The target was a Nudix hydrolase domain-containing protein from Alcanivorax.

Target sequence: MTIFRSLLLLSVLLPSLQALADCPRVPGQEDDRRANAGCLIVRDQQVLLISHRWGGKLGVPGGTLEPGELAQCTAYRETLEESGVRVVVGERLQVMKNGFHLYRCHLQQPVDSGGPVDVPRSGLAEVSAIDWYPLSSLSKARWRFEYQFEQFLQVAAEAMQGGTAPDPDSASNGQPEK

Starting binder sequence: QLTPEERAILKTKQGQEVLEIIRKDKKLGKKYLLTAEDKKKIFAFIAKFGEDAFANFTKNAYNALQ

Folding the sequences together gives this model.
């Protein structure tokens, strides 16, 4: 019993570890891509952006993958570290010109409506502000990587028309036939 | 642009170390990435002066540096 329990517990722990990505993902939208990645988070026709310290250039929360990390989990981890916001990571919306993977990300919990988000301690060195922006308030000159700005606007506008993440059952039923 | 308190911070080791990081960031712009050493100096500043002082001092120093 003890030896069998130890072997089975290791096996059970292994399937539990195998079944769990290191980050929350929308069921049915998991992928195994590895890349630098970030989150597009949409709320009330606004997107959550970080201002980079100290020039104040804007970008989505995101960053560089760790060794062995899935791109969806890079998006989750960097969003948590930079903005303090917990998300469930959905589908990839775009591979940006520099290879950055932009994912649709959904708030796990409500953030205070319409106001600035407090910069978490983990983000203090690199992030000066976190806020919600209507797309009309953005400009190429404000964007940290200016050559990506038009691509970002197009993706964000399309995502805003798509609304919130679909129900996993709805996503499964809505899978295209061709 | 610096307040009297912020000018006093400039006289400290922590203030000078963070000021040098700001100079590098402003000079190099988008190409400057904070190193682990830079972050260590920043958190030492925060430990000594607090988060509000860090935010205010660095914003005002960055703007003052042209």
């Amino acid at each position: 019993m003890t030896i069998f329990r130890s072997l089975l517990l290791l096996s059970v722990l292994l399937p539990s570890l195998q079944a769990l990505a290191d980050c929350p993902r929308v069921p049915g939208q998991e992928d195994d891509r590895r890349a630098n990645a970030g989150c597009l988070i949409v709320r009330d026709q606004q997107v959550l952006l970080i201002s980079h310290r100290w020039g104040g250039k804007l970008g989505v929360p995101g960053g560089t993958l760790e060794p062995g990390e899935l791109a969806q989990c890079t998006a989750y981890r960097e969003t948590l570290e930079e903005s303090g916001v917990r998300v469930v990571v959905g589908e990839r919306l775009q591979v940006m010109k520099n290879g950055f993977h932009l994912y649709r990300c959904h708030l796990q919990q409500p953030v205070d409506s319409g106001g600035p988000v407090d910069v978490p301690r983990s983000g203090l060195a690199e992030v000066s502000a976190i806020d919600w922006y209507p797309l009309s308030s953005l400009s190429k000159a404000r964007w940290r990587f200016e050559y990506q700005f038009e691509q970002f606007l197009q993706v964000a506008a399309e995502a805003m028309q798509g609304g919130t993440a679909p129900d996993p059952d709805s996503a499964s039923n809505g899978q295209p036939e061709k | 642009q610096l307040t009297p308190e912020e000018r006093a911070i400039l006289k400290t080791k922590q203030g000078q170390e963070v000021l040098e990081i700001i100079r590098k960031d402003k000079k190099l712009g988008k190409k400057y990435l904070l190193t682990a050493e830079d972050k260590k100096k920043i958190f030492a500043f925060i430990a000594k002066f607090g988060e509000d002082a860090f935010a205010n001092f660095t914003k005002n120093a960055y703007n003052a540096l042209q």

All structures and outcomes described here were predicted by computation, and none was measured.

Step 1 made the binder substitutions Leu34→Phe, Phe43→Lys and Thr58→Tyr. Loop residue Leu34 had rested against target Ala125 and Glu126, Phe43 had touched the same alanine, and Thr58 had hydrogen-bonded to target Trp54. Predicted binding was weaker, so the starting design remained the parent. No reliable pose emerged to show which substitution was responsible.

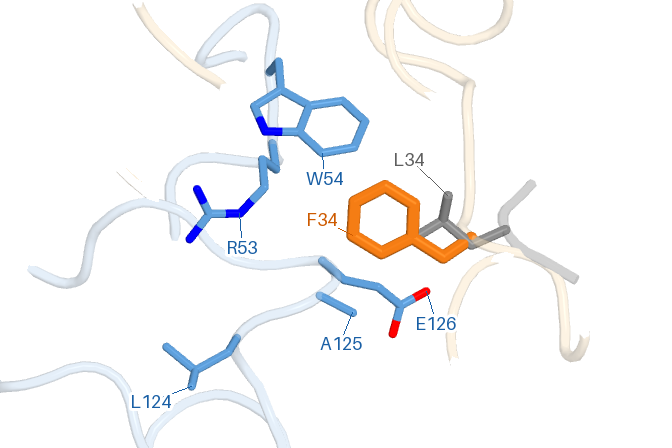
Leu34→Phe overlaid on the parent's pose, with the old side chain gray, the new one orange and target residues, including Trp54, Ala125 and Glu126, blue. Throughout, dashed lines are the polar contacts of just the one model drawn; some don't hold up in repeat predictions, and the text doesn't count them.

Step 2 combined Lys30→Gly in the loop with Phe54→Tyr in helix 4. Lys30 had hydrogen-bonded to the backbone of target Arg144 and formed a salt bridge with target Glu146, while Phe54 had leaned on target Arg53. The predicted gain was large, and this variant became the parent. Gly30 bonded to Arg144 through its backbone, and binder Lys31 gained contact with target Phe145, although binder Ile46 lost target Leu124. Tyr54 kept Arg53 and hydrogen-bonded to the backbone of target Ala125. The added hydroxyl, glycine's flexibility or both may have helped.

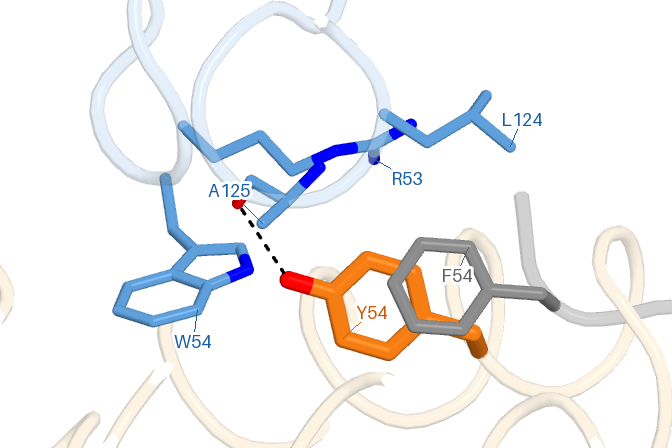
Phe54→Tyr with target Arg53, Trp54, Leu124 and Ala125.

Step 3 tried Leu34→Phe and Tyr54→Phe. Leu34 had touched target Ala125 and Glu126, and Tyr54 target Arg53 and Ala125. The calculation disfavored the pair. Both phenylalanines reached target Trp54 but lost Ala125, suggesting that extra aromatic contact did not replace the packing and hydrogen bond there.

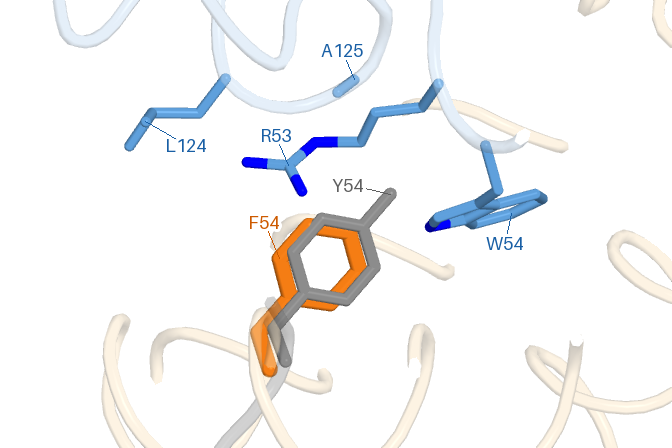
Tyr54→Phe beside target Arg53, Trp54 and Ala125.

Step 4 introduced Ile22→Phe, Asp25→Ala and Ala55→Lys. Ile22 and Asp25, in helix 2, had lain against target Trp54, while Ala55 had grazed target Arg53. Predicted binding was much weaker. Ala25 kept its contact, but Phe22 hardly reached the tryptophan. Binder Thr58 lost its hydrogen bond, and binder Lys39 its packing against target Glu126. A disturbed fit around the tryptophan was a plausible cause.

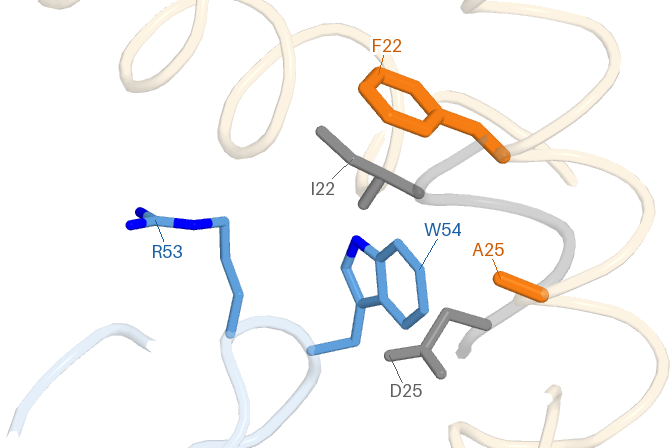
Asp25→Ala and Ile22→Phe with target Arg53 and Trp54.

Step 5 paired Gly30→Met with Lys59→Ser. Gly30 had made the backbone bond to target Arg144, whereas Lys59 had lacked a steady partner. The result was a predicted loss. Met30 gave up that bond and took over the contact with target Phe145 from binder Lys31, and Ser59 only brushed target Trp54. The larger residue may have unsettled the loop.

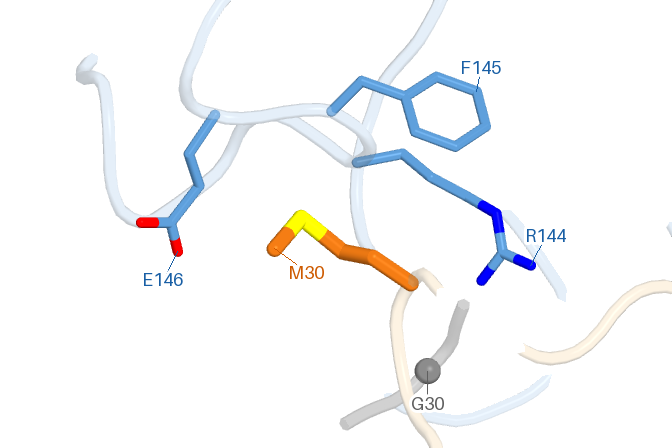
Gly30→Met near target Arg144, Phe145 and Glu146, with the parent overlaid on the new pose.

Step 6 made one substitution in helix 3, Phe43→Ile, where the ring had touched target Ala125. Predicted binding was essentially unchanged, and the parent was kept. Ile43 made no lasting contact, and binder Lys39 stopped packing against target Glu126, so the phenyl ring had probably contributed little.

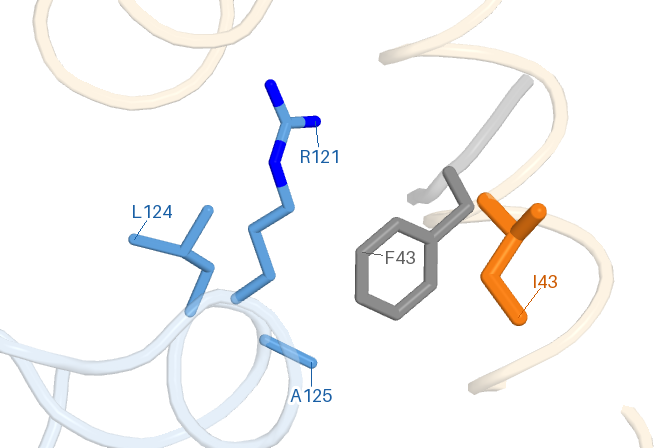
Phe43→Ile with target Arg121, Leu124 and Ala125.

Step 7 tested Thr58→Leu in helix 4. The threonine had both touched and hydrogen-bonded to target Trp54. This variant was predicted to bind far more weakly. Leu58 lay against target Arg53 and Trp54 without the bond, and binder Lys39 lost its packing against target Glu126. The site appeared to suit a small hydroxyl-bearing side chain better than a larger hydrophobic one.

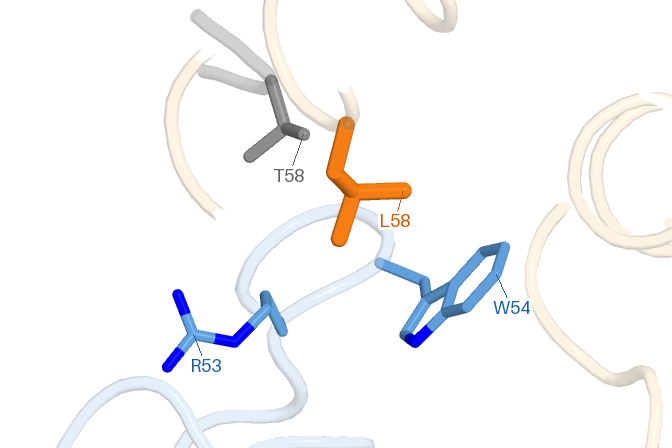
Thr58→Leu beside target Arg53 and Trp54.

Step 8 brought together Leu33→Lys, Tyr54→Phe and Tyr62→Pro. Leu33 had grazed target Arg144, Tyr54 had bonded to target Ala125, and Tyr62 had covered target Trp54 and Gly55. A large predicted loss followed. Lys33 gained a hydrogen bond to target Thr64, but Phe54 lost Ala125, Pro62 made no steady contact, and binder residues 30 to 32 lost contacts with target Arg144 and Phe145. Proline may also have distorted helix 4.

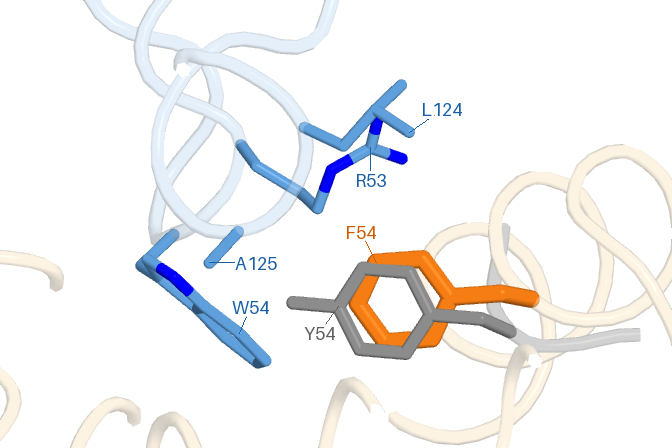
Tyr54→Phe with target Arg53, Trp54, Leu124 and Ala125.

Step 9 altered helix 4 with Tyr54→Ala, Ala55→Phe and Tyr62→His. Between them, the old residues had touched target Arg53, Trp54, Gly55 and Ala125. The set was strongly disfavored by the calculation. The binder could not be placed with confidence, perhaps because both tyrosines were gone.

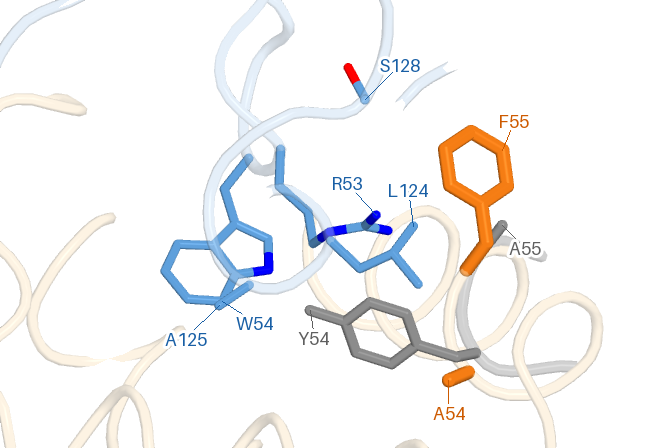
Tyr54→Ala and Ala55→Phe near target Arg53, Trp54 and Ala125.

Step 10 tested Leu34→Met, at the loop position that had rested on target Ala125 and Glu126. Predicted binding was stronger, and the variant became the parent. Met34 kept both contacts and added target Trp54. Its flexible, unbranched side chain probably let it span all three.

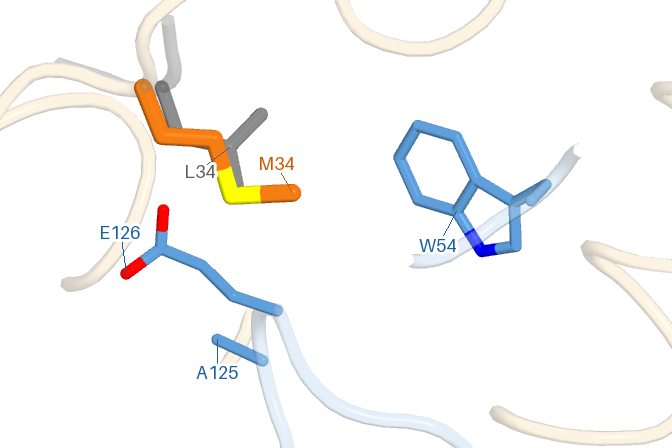
Leu34→Met with target Trp54, Ala125 and Glu126.

Step 11 made Leu33→His, Tyr54→Ser and Lys59→Asn. Tyr54 had engaged target Arg53 and Ala125, while Leu33 and Lys59 had skimmed target Arg144 and Trp54, respectively. Predicted binding was far weaker. The binder shifted, Ser54 had no steady partner, and binder Lys31 and Tyr32 lost their contacts with target residues 144 to 146. New bonds, including one from Asn59 to the backbone of target Gly55, apparently did not compensate.

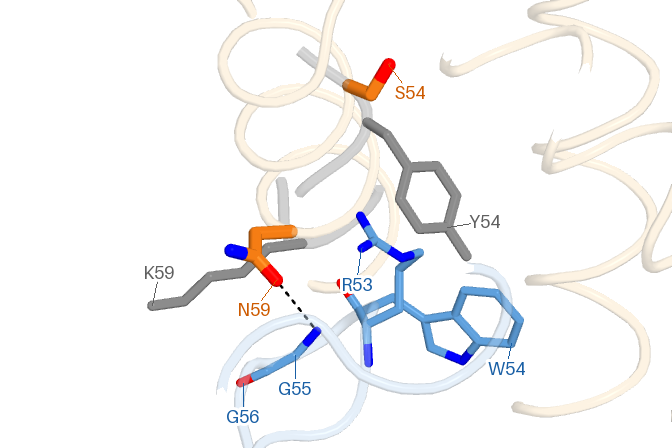
Tyr54→Ser and Lys59→Asn near target Arg53, Trp54 and Gly55, with the parent overlaid on the new pose.

Step 12 tried Arg7→Lys in helix 1, where the arginine had made no steady target contact. The calculation showed no clear preference, and the parent stayed. Lysine also stood clear of the target and kept the positive charge, which likely explained the tie.

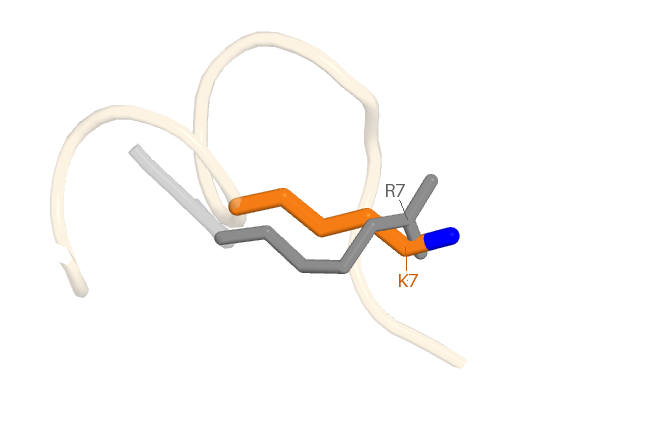
Arg7→Lys, with no target residue near enough to be drawn.

Step 13 combined Ile21→Val, Ile42→Met and Tyr54→Arg. Ile21 had touched target Trp54, Ile42 target Ala125, and Tyr54 target Arg53 and Ala125. The predicted loss was large. No dependable pose was found, so repulsion between the new arginine and target Arg53 remained only one possibility.

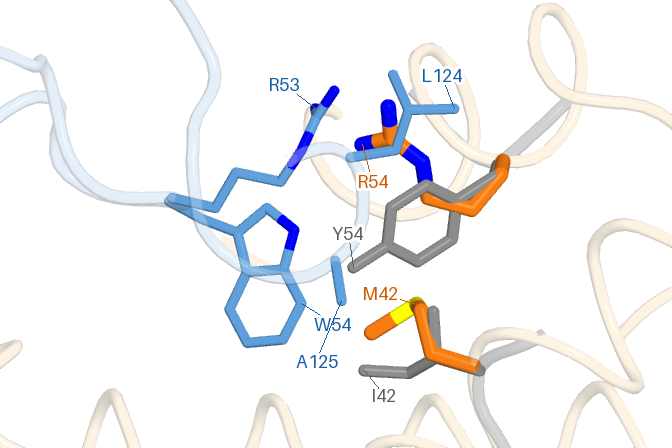
Tyr54→Arg and Ile42→Met overlaid on the parent's pose, near target Arg53, Trp54 and Ala125.

Step 14 introduced Ile46→Tyr, Tyr54→Phe and Tyr62→Leu. Ile46 had brushed target Arg121, Tyr54 had bonded to target Ala125, and Tyr62 had lain against target Trp54. The variant was predicted to bind much more weakly. Its placement was uncertain, leaving no contacts to explain the result.

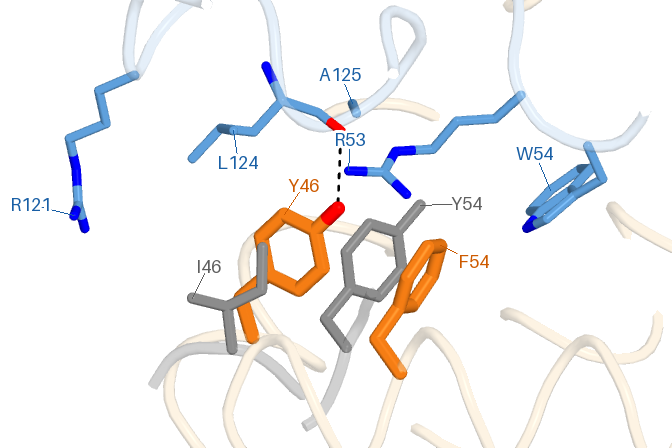
Tyr54→Phe and Ile46→Tyr with target Arg53, Arg121 and Ala125.

Step 15 paired Thr3→Ser with Met34→Phe. Thr3 had lacked a target partner, while Met34 had spanned target Trp54, Ala125 and Glu126. Predicted binding was weaker. Ser3 stayed out of contact, and Phe34 kept Trp54 and Glu126 but lost Ala125, as in step 3. A rigid ring probably fitted this space less well.

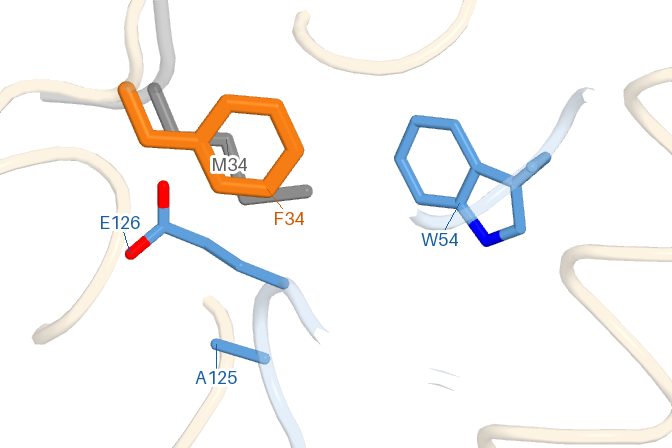
Met34→Phe beside target Trp54, Ala125 and Glu126.

Step 16 made Ile42→Leu, Thr58→Tyr and Tyr62→Pro. Ile42 had met target Ala125, and the other two had contacted target Trp54. The calculation strongly disfavored the combination. Without a reliable pose, crowding at position 58 and a proline-disrupted helix were only conjectures.

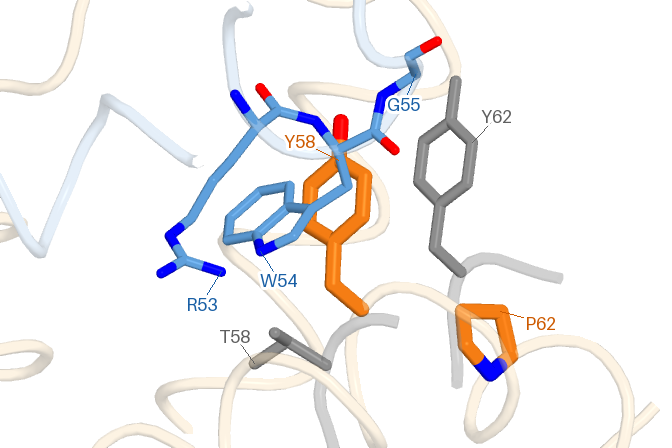
Thr58→Tyr and Tyr62→Pro overlaid on the parent's pose, near target Arg53, Trp54 and Gly55.

Step 17 tried Gly30→Glu, Lys39→Phe and Ala55→Tyr. Gly30 had bonded to target Arg144, Lys39 had formed a salt bridge with target Glu126, and Ala55 had grazed target Arg53. A large predicted loss resulted. The pose was unresolved, though removing the lysine's charge or placing an acid near target Glu146 could have contributed.

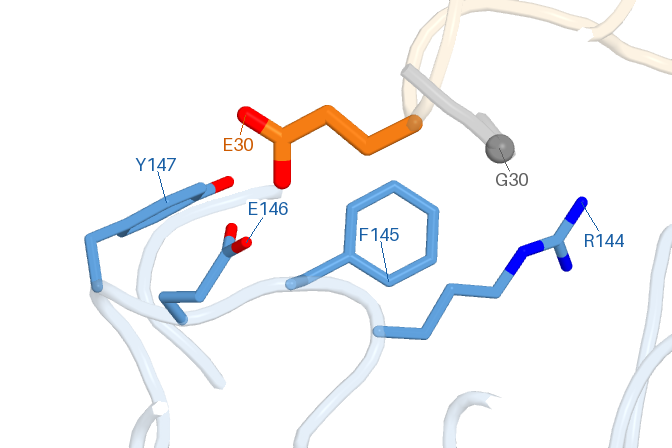
Gly30→Glu overlaid on the parent's pose, near target Arg144, Phe145 and Glu146.

Step 18 combined Ala36→Ser, Phe43→Tyr and Glu51→Ala. Ala36 had made no steady contact, Phe43 had touched target Ala125, and Glu51 had formed a salt bridge with target Arg121 while resting on target Leu124. The variant was predicted to bind more tightly and became the parent. Tyr43 hydrogen-bonded to the target backbone at Arg121, Ser122, Leu124 and Ala125, and lay against Arg121 and Ala125. Ser36 had no steady partner, and Ala51 only brushed Leu124. The new hydroxyl plausibly outweighed the lost salt bridge, although it was not tested alone.

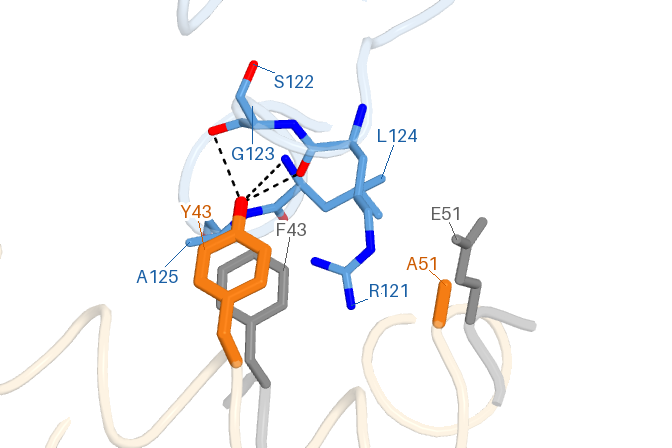
Phe43→Tyr and Glu51→Ala with target Arg121, Ser122, Leu124 and Ala125.

The step 18 variant was the best overall, with far stronger predicted binding than the start. It carried Lys30→Gly, Leu34→Met, Ala36→Ser, Phe43→Tyr, Glu51→Ala and Phe54→Tyr, and its interface was modelled with confidence.

Final binder sequence: QLTPEERAILKTKQGQEVLEIIRKDKKLGGKYLMTSEDKKKIYAFIAKFGADAYANFTKNAYNALQ

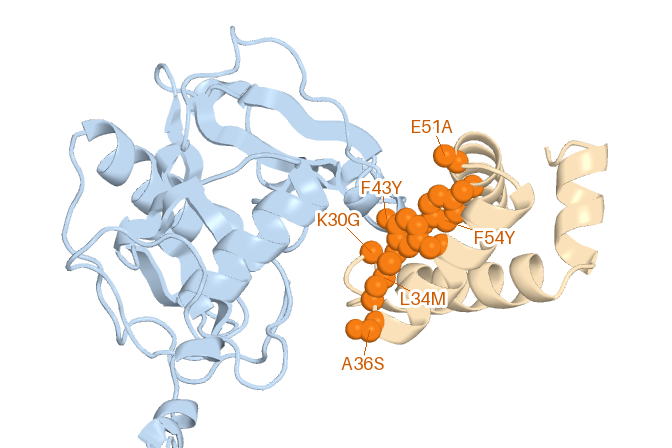
The final complex, with the target pale blue, the binder pale orange and side chains that differ from the start as orange spheres.

The predictions favored a binder that surrounded target Trp54 with Ile21, Ile22, Asp25 and Tyr62, a small hydrogen-bonding threonine at position 58, and a flexible methionine at 34 that also reached target Ala125 and Glu126. The favored designs used tyrosines at binder positions 43 and 54 to bond to the target backbone at and near Ala125, with Ile42 against that alanine and Lys39 paired with Glu126. In the binder loop, Gly30 and Tyr32 made backbone bonds to target Arg144, while Lys31 met target Phe145 and Glu146.

The calculation disfavored leucine at binder position 58, and every combination that replaced Tyr54, Tyr62 or Gly30 or put phenylalanine at 34, though those changes never came alone. Overall, it favored keeping the hydroxyls that bonded to the target and avoiding added bulk that cost an existing contact.